Designing an antibody against a rhodanese-like protein

The target is a rhodanese-like domain-containing protein from Lachnoclostridium edouardi, possibly a single domain of it. Its site combines loops, helices and a strand, with hydrophobic side chains among polar ones.

Target sequence: MMAYPTITMAYLDMWLERGENMQVIDLRNRESYMQGHFYGAINIPFEELEERIKELPINKILIFYCSRGSKSMLACNRLSRSGYQVVNVANGFHLYRGKYTATGL

Starting antibody Fv: VH: DVQLKQSGSSLVQPSQSLSVTCTVSGFSLSSYFVHWVRQSPGKGLEWLGVINDFGNTDYNAAFISRLSITKDNSKSQVFFKMNSLQARDTAIYYCARQNLGGRSSGAMDYWGQGTSVTVSS VL: DIQVTQTPSSLSASLGGKVTITCKTSQDIFNFLAWYQHKPGKGPRLLIHYPPNLQPGIPSRFSGSGSGRDYSFSISNLEPEDIATYYCLQPGGSYTFGGGTKLEIK

Co-folded model of the target and the binder:
Amino acid sequence: MMAYPTITMAYLDMWLERGENMQVIDLRNRESYMQGHFYGAINIPFEELEERIKELPINKILIFYCSRGSKSMLACNRLSRSGYQVVNVANGFHLYRGKYTATGL
Amino acid sequence: DVQLKQSGSSLVQPSQSLSVTCTVSGFSLSSYFVHWVRQSPGKGLEWLGVINDFGNTDYNAAFISRLSITKDNSKSQVFFKMNSLQARDTAIYYCARQNLGGRSSGAMDYWGQGTSVTVSS
Amino acid sequence: DIQVTQTPSSLSASLGGKVTITCKTSQDIFNFLAWYQHKPGKGPRLLIHYPPNLQPGIPSRFSGSGSGRDYSFSISNLEPEDIATYYCLQPGGSYTFGGGTKLEIK
């Protein structure tokens, strides 16, 4: 299925360093997000996503990650059918070892 | 069949407002994004703005201060309003539906017939 | 905002020939790009979305390719009906059309 592109967390470092116009969405629960997330990511737990689609920016490529990559695939499949330009992060945040981590809101 | 039908052409005096109604059929405005695009002789195609399925909008930054897009889902109508027109705003204005599906590229697959707008100086 | 550079701005080619038009973007857009044909008196016509995908009903002599920041569009076996202006569109950052390429048949 080729409904959306897939990248790794490592490629997100490169995009952030280049100042690429994107919005990263962290689909993990709030507690995981608060303990550490990719810099600039906003938190929309996967279970809340359907009710919160209207919060997503229309004018940005949306990049989704979760813990291990399965929920972000489901989110991308759902949102690509609604006209959003979405990119999946394979393998999720649990393998991220880069330097662009933030804590808190 | 999918169709977007726009209200007719207009001659507008400088500083006046433009209003165009795009009436759609064959699809629901509650499920699709609708864009507005214009074609002027000097600039080719220029994106103006979008209204999404929830009614949220985004506008080209050059037009944001004078552009308003709204809709009425029950009437299958999208409303385009632009204020403070000048001669440079002379163009053909289009509404267009964004295609859906997993291979969406933001592409606009069905277009209205266009509304020719002339701003006299 | 994402910048789009479409080249060339105009082309002249012979019937039966082939032309290629390019769009370059200021950032990776992950193939979120479309190609349009625009003729006077008509609305734009979508040819290609998420390259290399052709819209239904578009002849296979139209093609698109590319990735990252570099995208190409080609027309082979040029016909008189292909006289038009061609545009790319990208949706990231803001929806942005390329500057257009006017195609003439000599």

Every structure and binding verdict here is computed rather than measured. Numbering runs sequentially along each chain, not by an antibody scheme. Binder residues are marked heavy-chain or light-chain, and all others are the target's. Each step is compared with the template, the best design so far, initially the starting Fv.

Q: If the binder carries heavy-chain G101F, does predicted binding get stronger?

A: No, it weakens greatly. Heavy-chain Gly101, in CDR-H3, only grazes Ser80 and Arg81, and the variant cannot be placed reliably. The loop may need glycine's flexibility or lack room for a ring.

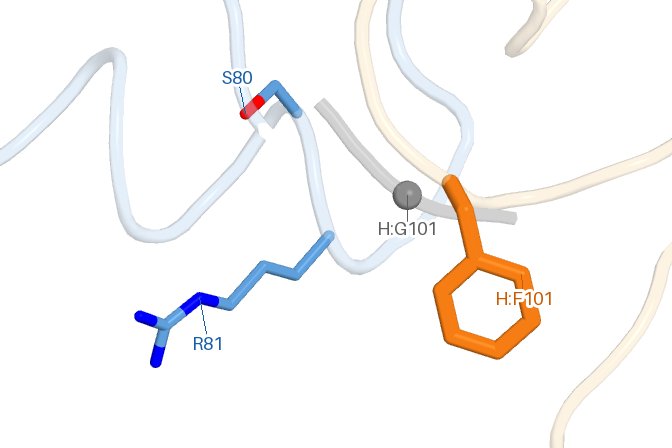
Heavy-chain G101F near Ser80 and Arg81, with the old side chain gray, the new one orange and target residues blue. Here and below, any dashes link polar atoms that lie close in one sampled model; the discussion ignores those that don't recur across predictions.

Q: For heavy-chain N52D, which way does predicted binding move?

A: Sharply downward. Heavy-chain Asn52, in CDR-H2, rests against Ile58, while aspartate leaves the pose uncertain. Burying a charge beside that hydrophobic side chain is probably costly.

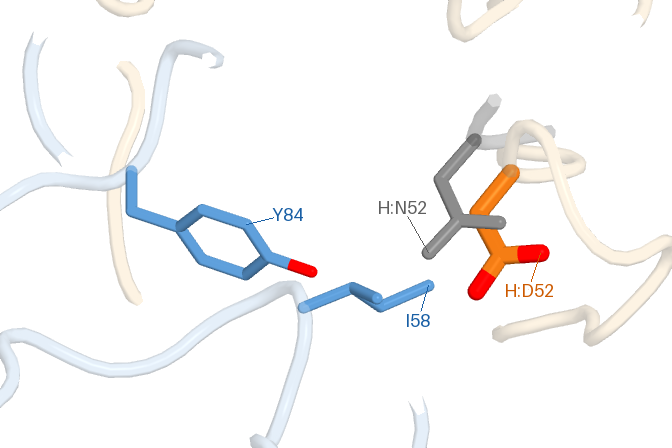
Heavy-chain N52D with Ile58 and Tyr84.

Q: With heavy-chain S104T and light-chain G93T, is the binder predicted to bind more tightly than the template?

A: No, about as tightly. Heavy-chain position 104, in CDR-H3, has no lasting target contact either way. Light-chain position 93, in CDR-L3, trades a backbone hydrogen bond with Asn59 for contact with Asn21, perhaps an even exchange.

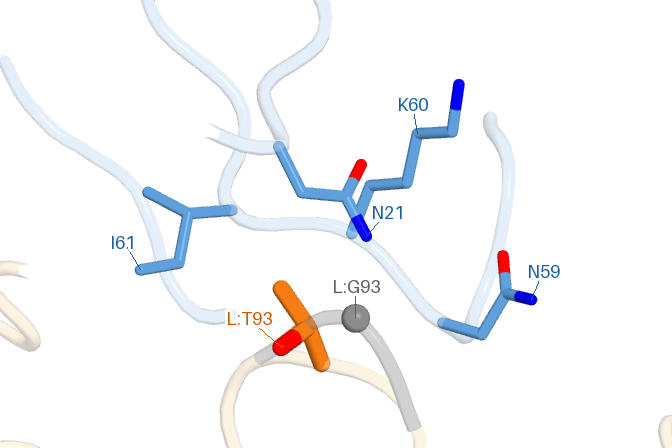
Light-chain G93T with Asn21, Asn59, Lys60 and Ile61.

Q: Would heavy-chain F54Y strengthen modelled binding?

A: No, it weakens instead. Both rings lie against Ile53 and Lys54 from CDR-H2, so the contacts do not explain the loss. The added hydroxyl may shed water without finding a partner.

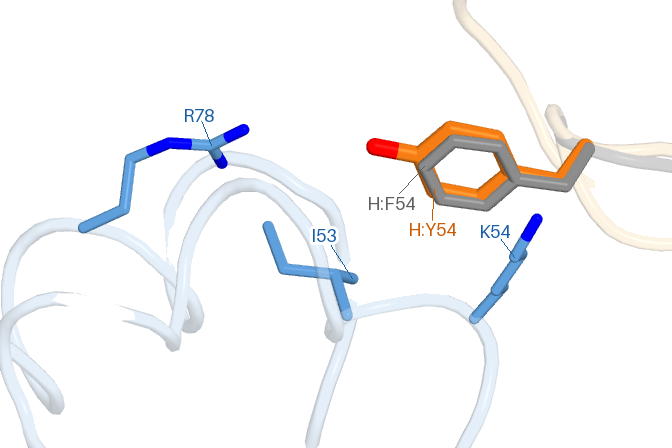
Heavy-chain F54Y with Ile53, Lys54 and Arg78.

Q: In which direction does light-chain F32L shift predicted binding?

A: Downward. Light-chain Phe32, in CDR-L1, covers Pro5, Ile61 and Gln85, but leucine keeps only Ile61, suggesting that this surface suits a broad ring. Nearby contacts rearrange, and light-chain Arg69 loses its salt bridge with Glu20.

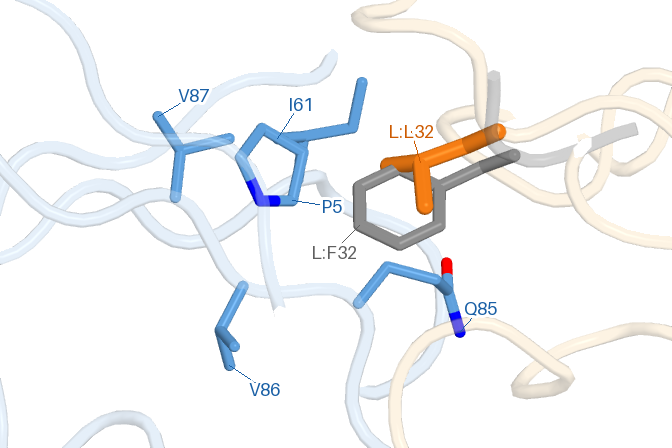
Light-chain F32L with Pro5, Ile61 and Gln85.

Q: Is the heavy-chain F33W variant expected to bind more tightly than the template?

A: Yes, more tightly. Heavy-chain Phe33, in CDR-H1, meets Ile58 and Tyr84. Tryptophan keeps both, reaches Gly83 and hydrogen-bonds to the Ser82 backbone. Its larger ring and NH donor apparently outweigh the loss of hydrogen bonds to Asn59 elsewhere. This variant becomes the template.

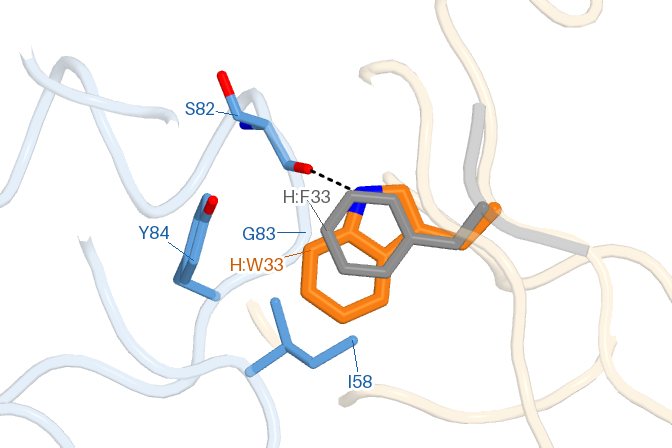
Heavy-chain F33W with Ile58, Ser82, Gly83 and Tyr84.

Q: If the binder carries heavy-chain W33L, does predicted binding get stronger?

A: No, it becomes much weaker. Leucine only brushes Ile58, Ser82 and Gly83, giving up the Tyr84 contact and the hydrogen bond. Hydrophobicity alone seems insufficient without a ring's reach.

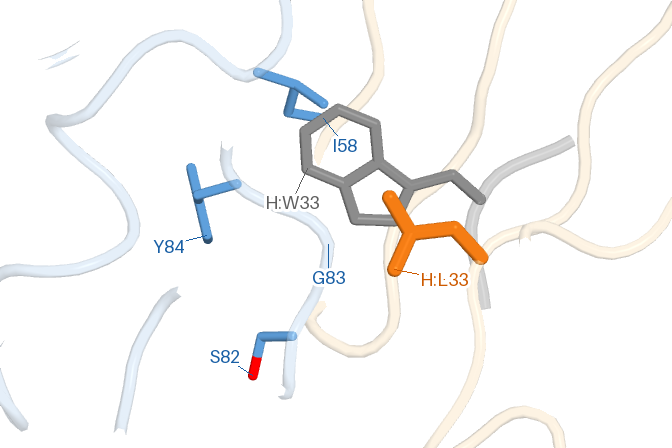
Heavy-chain W33L with Ile58, Ser82, Gly83 and Tyr84.

Q: For light-chain F30H with F32Y, both in CDR-L1, which way does predicted binding go?

A: Downward. Light-chain His30 keeps phenylalanine's contacts with Pro5, Trp15 and Val87 but loses Ile7. Light-chain Tyr32 retains Pro5 and Gln85 and adds a hydrogen bond to the Val86 backbone. More polar rings may suit this hydrophobic patch less well, though neither substitution is tested alone.

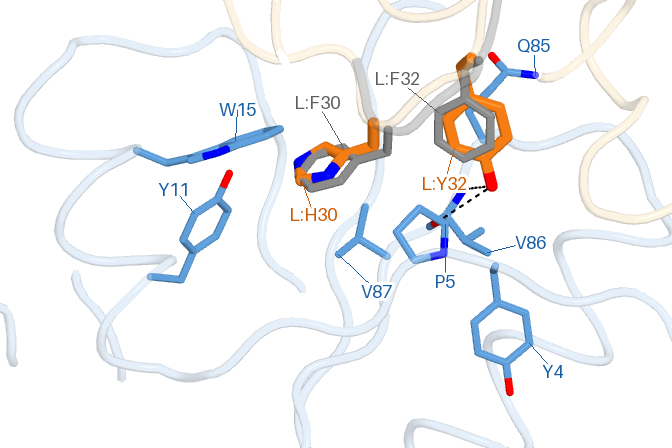
Light-chain F30H and F32Y with Pro5, Trp15, Gln85, Val86 and Val87.

Q: Does heavy-chain S104T on its own give tighter modelled binding than the template?

A: No, about the same. Neither side chain engages the target steadily, which fits the result. Neighbouring heavy-chain Ser105 gains a hydrogen bond to the Tyr84 backbone without evident benefit.

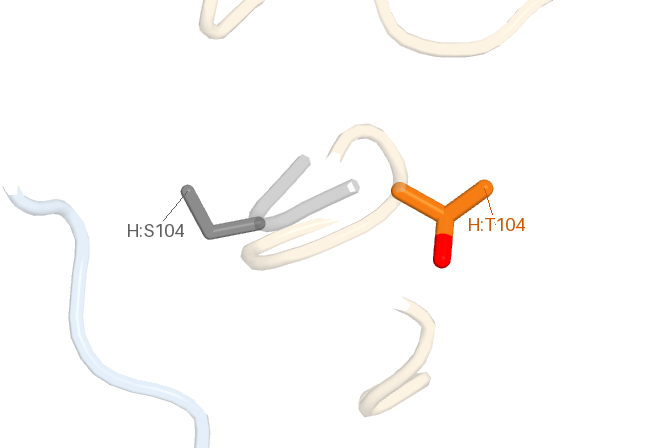
Heavy-chain S104T, with the old binder laid onto the new pose and no target residue close enough to draw.

Q: Would heavy-chain W33S make predicted binding stronger?

A: No, far weaker. Serine merely skims Ser82, abandoning Ile58, Gly83 and Tyr84. New hydrogen bonds from heavy-chain Asn52 to Tyr84 and heavy-chain Asp53 to Ser82 apparently cannot replace the ring's packing.

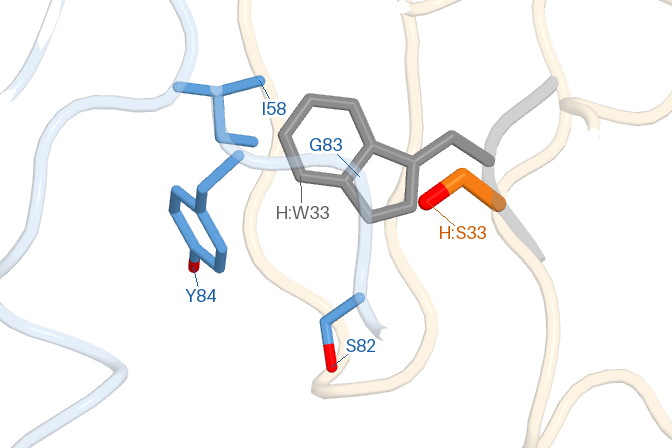
Heavy-chain W33S with Ile58, Ser82, Gly83 and Tyr84.

Q: What is the predicted direction for light-chain Q27K with S94Y?

A: Binding deteriorates. In CDR-L1, light-chain Lys27 stays against Glu20 but bonds to the Gly19 backbone instead of Asn21's. In CDR-L3, light-chain Tyr94 contacts and hydrogen-bonds to Asn59, which serine only grazes. Meanwhile light-chain Phe30 loses Pro5, and light-chain Asp28 approaches the like-charged Glu20. These shifts may explain the decline, but neither substitution can be singled out.

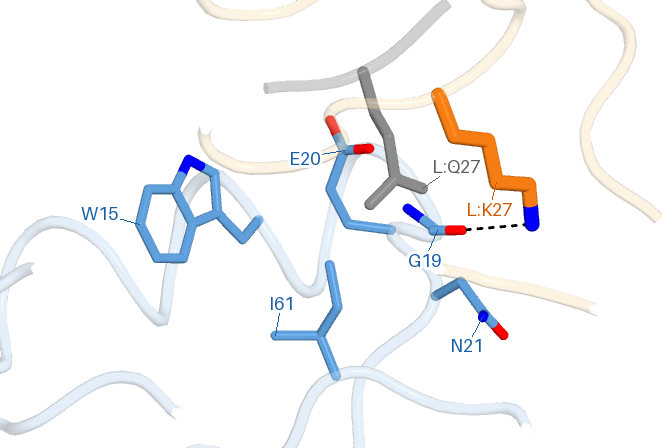
Light-chain Q27K with Gly19, Glu20 and Asn21.

Q: Is the heavy-chain D53Q variant predicted to bind more tightly than the template?

A: Yes, more tightly. Heavy-chain Asp53, in CDR-H2, has no lasting target contact. Glutamine just reaches Ser82, and heavy-chain Arg103 gains contact with Ala3. These modest changes explain little, though a longer, neutral side chain may sit more comfortably here. This variant becomes the template.

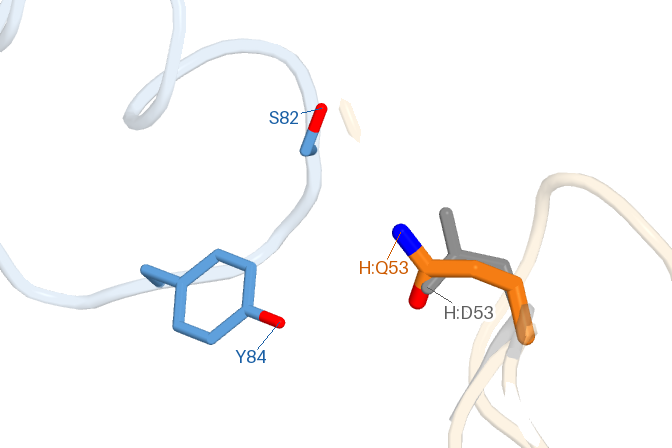
Heavy-chain D53Q with Ser82 and Tyr84.

Q: If the binder carries heavy-chain T57I and S105L, does modelled binding strengthen?

A: No, it weakens greatly. Heavy-chain Thr57, in CDR-H2, lightly touches Ile58, as heavy-chain Ser105, in CDR-H3, does Gln85. The variant has no dependable pose. Either hydrophobic replacement could crowd the interface or disturb its loop.

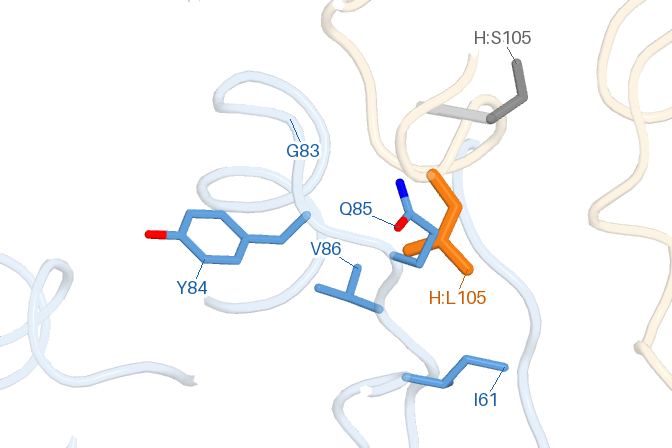
Heavy-chain S105L, laid onto the earlier design's pose, with Gly83, Tyr84 and Gln85.

Q: For light-chain P91L, which way does predicted binding move?

A: Steeply downward. Light-chain Pro91, in CDR-L3, sits against Gln85. With leucine the binder docks differently, and the new side chain only brushes Pro5. Its bulk may not fit the original arrangement.

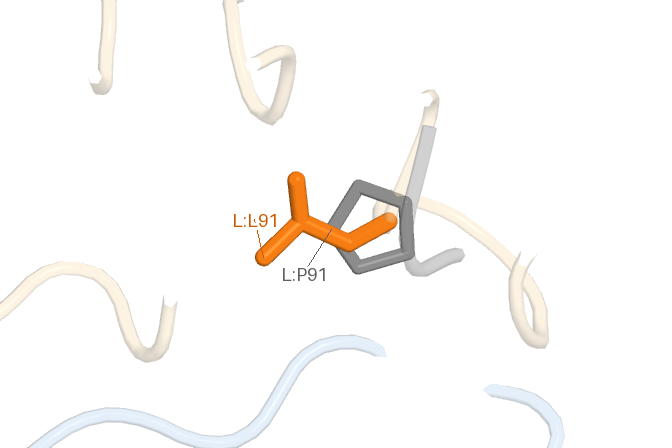
Light-chain P91L, with the old binder laid onto the new pose and no target residue close enough to draw.

Q: Is the heavy-chain N56F variant expected to bind more tightly than the template?

A: No, much less tightly. Heavy-chain Asn56, in CDR-H2, hydrogen-bonds to the Lys54 backbone. Phenylalanine's side chain cannot do so, a plausible reason that no trustworthy pose emerges.

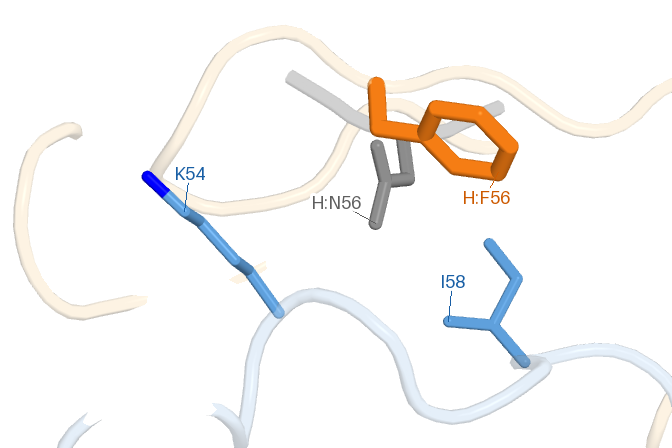
Heavy-chain N56F, laid onto the earlier design's pose, with Lys54 and Ile58.

Q: Would light-chain Y95Q strengthen predicted binding?

A: No, it weakens markedly. Light-chain Tyr95, in CDR-L3, only grazes Gln85, glutamine makes no steady contact, and hydrogen bonds appear elsewhere. The contacts do not account for so large a loss; the ring may support the binder's own loops.

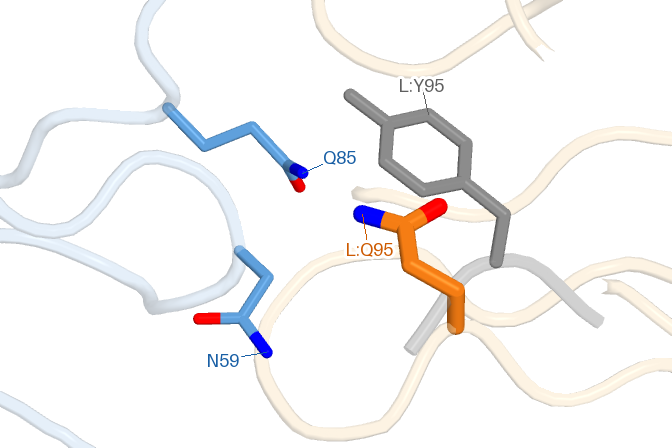
Light-chain Y95Q with Asn59 and Gln85.

Q: For heavy-chain S104G with light-chain P91A, which way does predicted binding go?

A: Upward. Heavy-chain position 104 still has no steady target contact, and light-chain Ala91 touches Gln85 more lightly than proline does. Elsewhere, heavy-chain Asn52 gains a hydrogen bond to Tyr84, light-chain Ser94 gains a backbone bond with Asn59, and heavy-chain Arg103 leaves Met1. Smaller residues may let the loops settle, though the credit cannot be divided. This variant becomes the template.

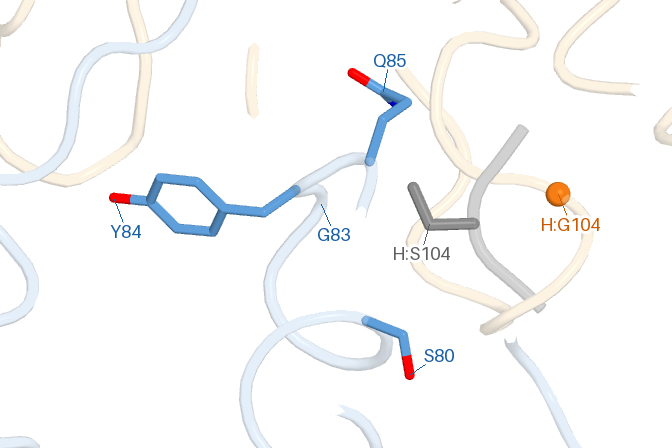
Heavy-chain S104G with Ser80, Gly83, Tyr84 and Gln85.

That template is the best design overall, carrying heavy-chain F33W, D53Q and S104G and light-chain P91A. Its interface is confidently modelled, and its predicted binding is far better than at the start.

Final design: VH: DVQLKQSGSSLVQPSQSLSVTCTVSGFSLSSYWVHWVRQSPGKGLEWLGVINQFGNTDYNAAFISRLSITKDNSKSQVFFKMNSLQARDTAIYYCARQNLGGRGSGAMDYWGQGTSVTVSS VL: DIQVTQTPSSLSASLGGKVTITCKTSQDIFNFLAWYQHKPGKGPRLLIHYPPNLQPGIPSRFSGSGSGRDYSFSISNLEPEDIATYYCLQAGGSYTFGGGTKLEIK

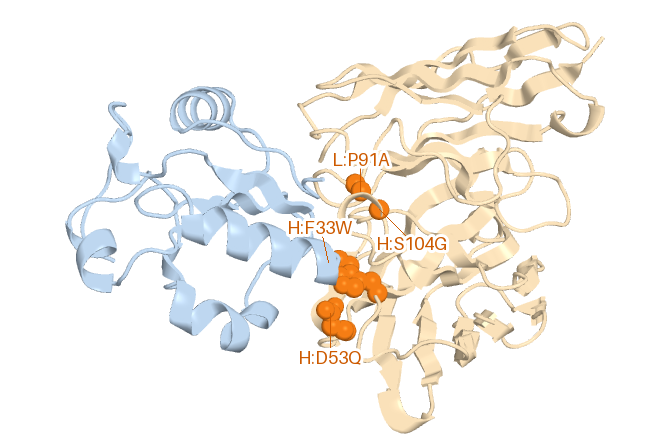
The final complex, with the target pale blue, the binder pale orange and side chains that differ from the start as orange spheres.

For this target, the predictions favor aromatic rings on the hydrophobic patches. Tryptophan at heavy-chain 33 spans Ile58, Gly83 and Tyr84 while bonding to the Ser82 backbone. Phenylalanine suits heavy-chain 54, against Ile53 and Lys54, and light-chain 30 and 32, which together cover Pro5, Ile7, Trp15, Ile61 and Val87.

Around these rings, they favor neutral hydrogen-bonding side chains. In the final model, heavy-chain Asn52 bonds to Tyr84, heavy-chain Gln53 and Asn56 to the Ser82 and Lys54 backbones, and light-chain Tyr95 to Gln85. Small residues are favored at heavy-chain 101 and, as a pair, at heavy-chain 104 and light-chain 91.

They disfavor shrinking the rings or adding polarity to the phenylalanines, placing aspartate at heavy-chain 52, and putting bulky hydrophobic groups at heavy-chain 56 or 101 or light-chain 91. Extra hydrogen bonds should not be relied on to repay lost aromatic packing.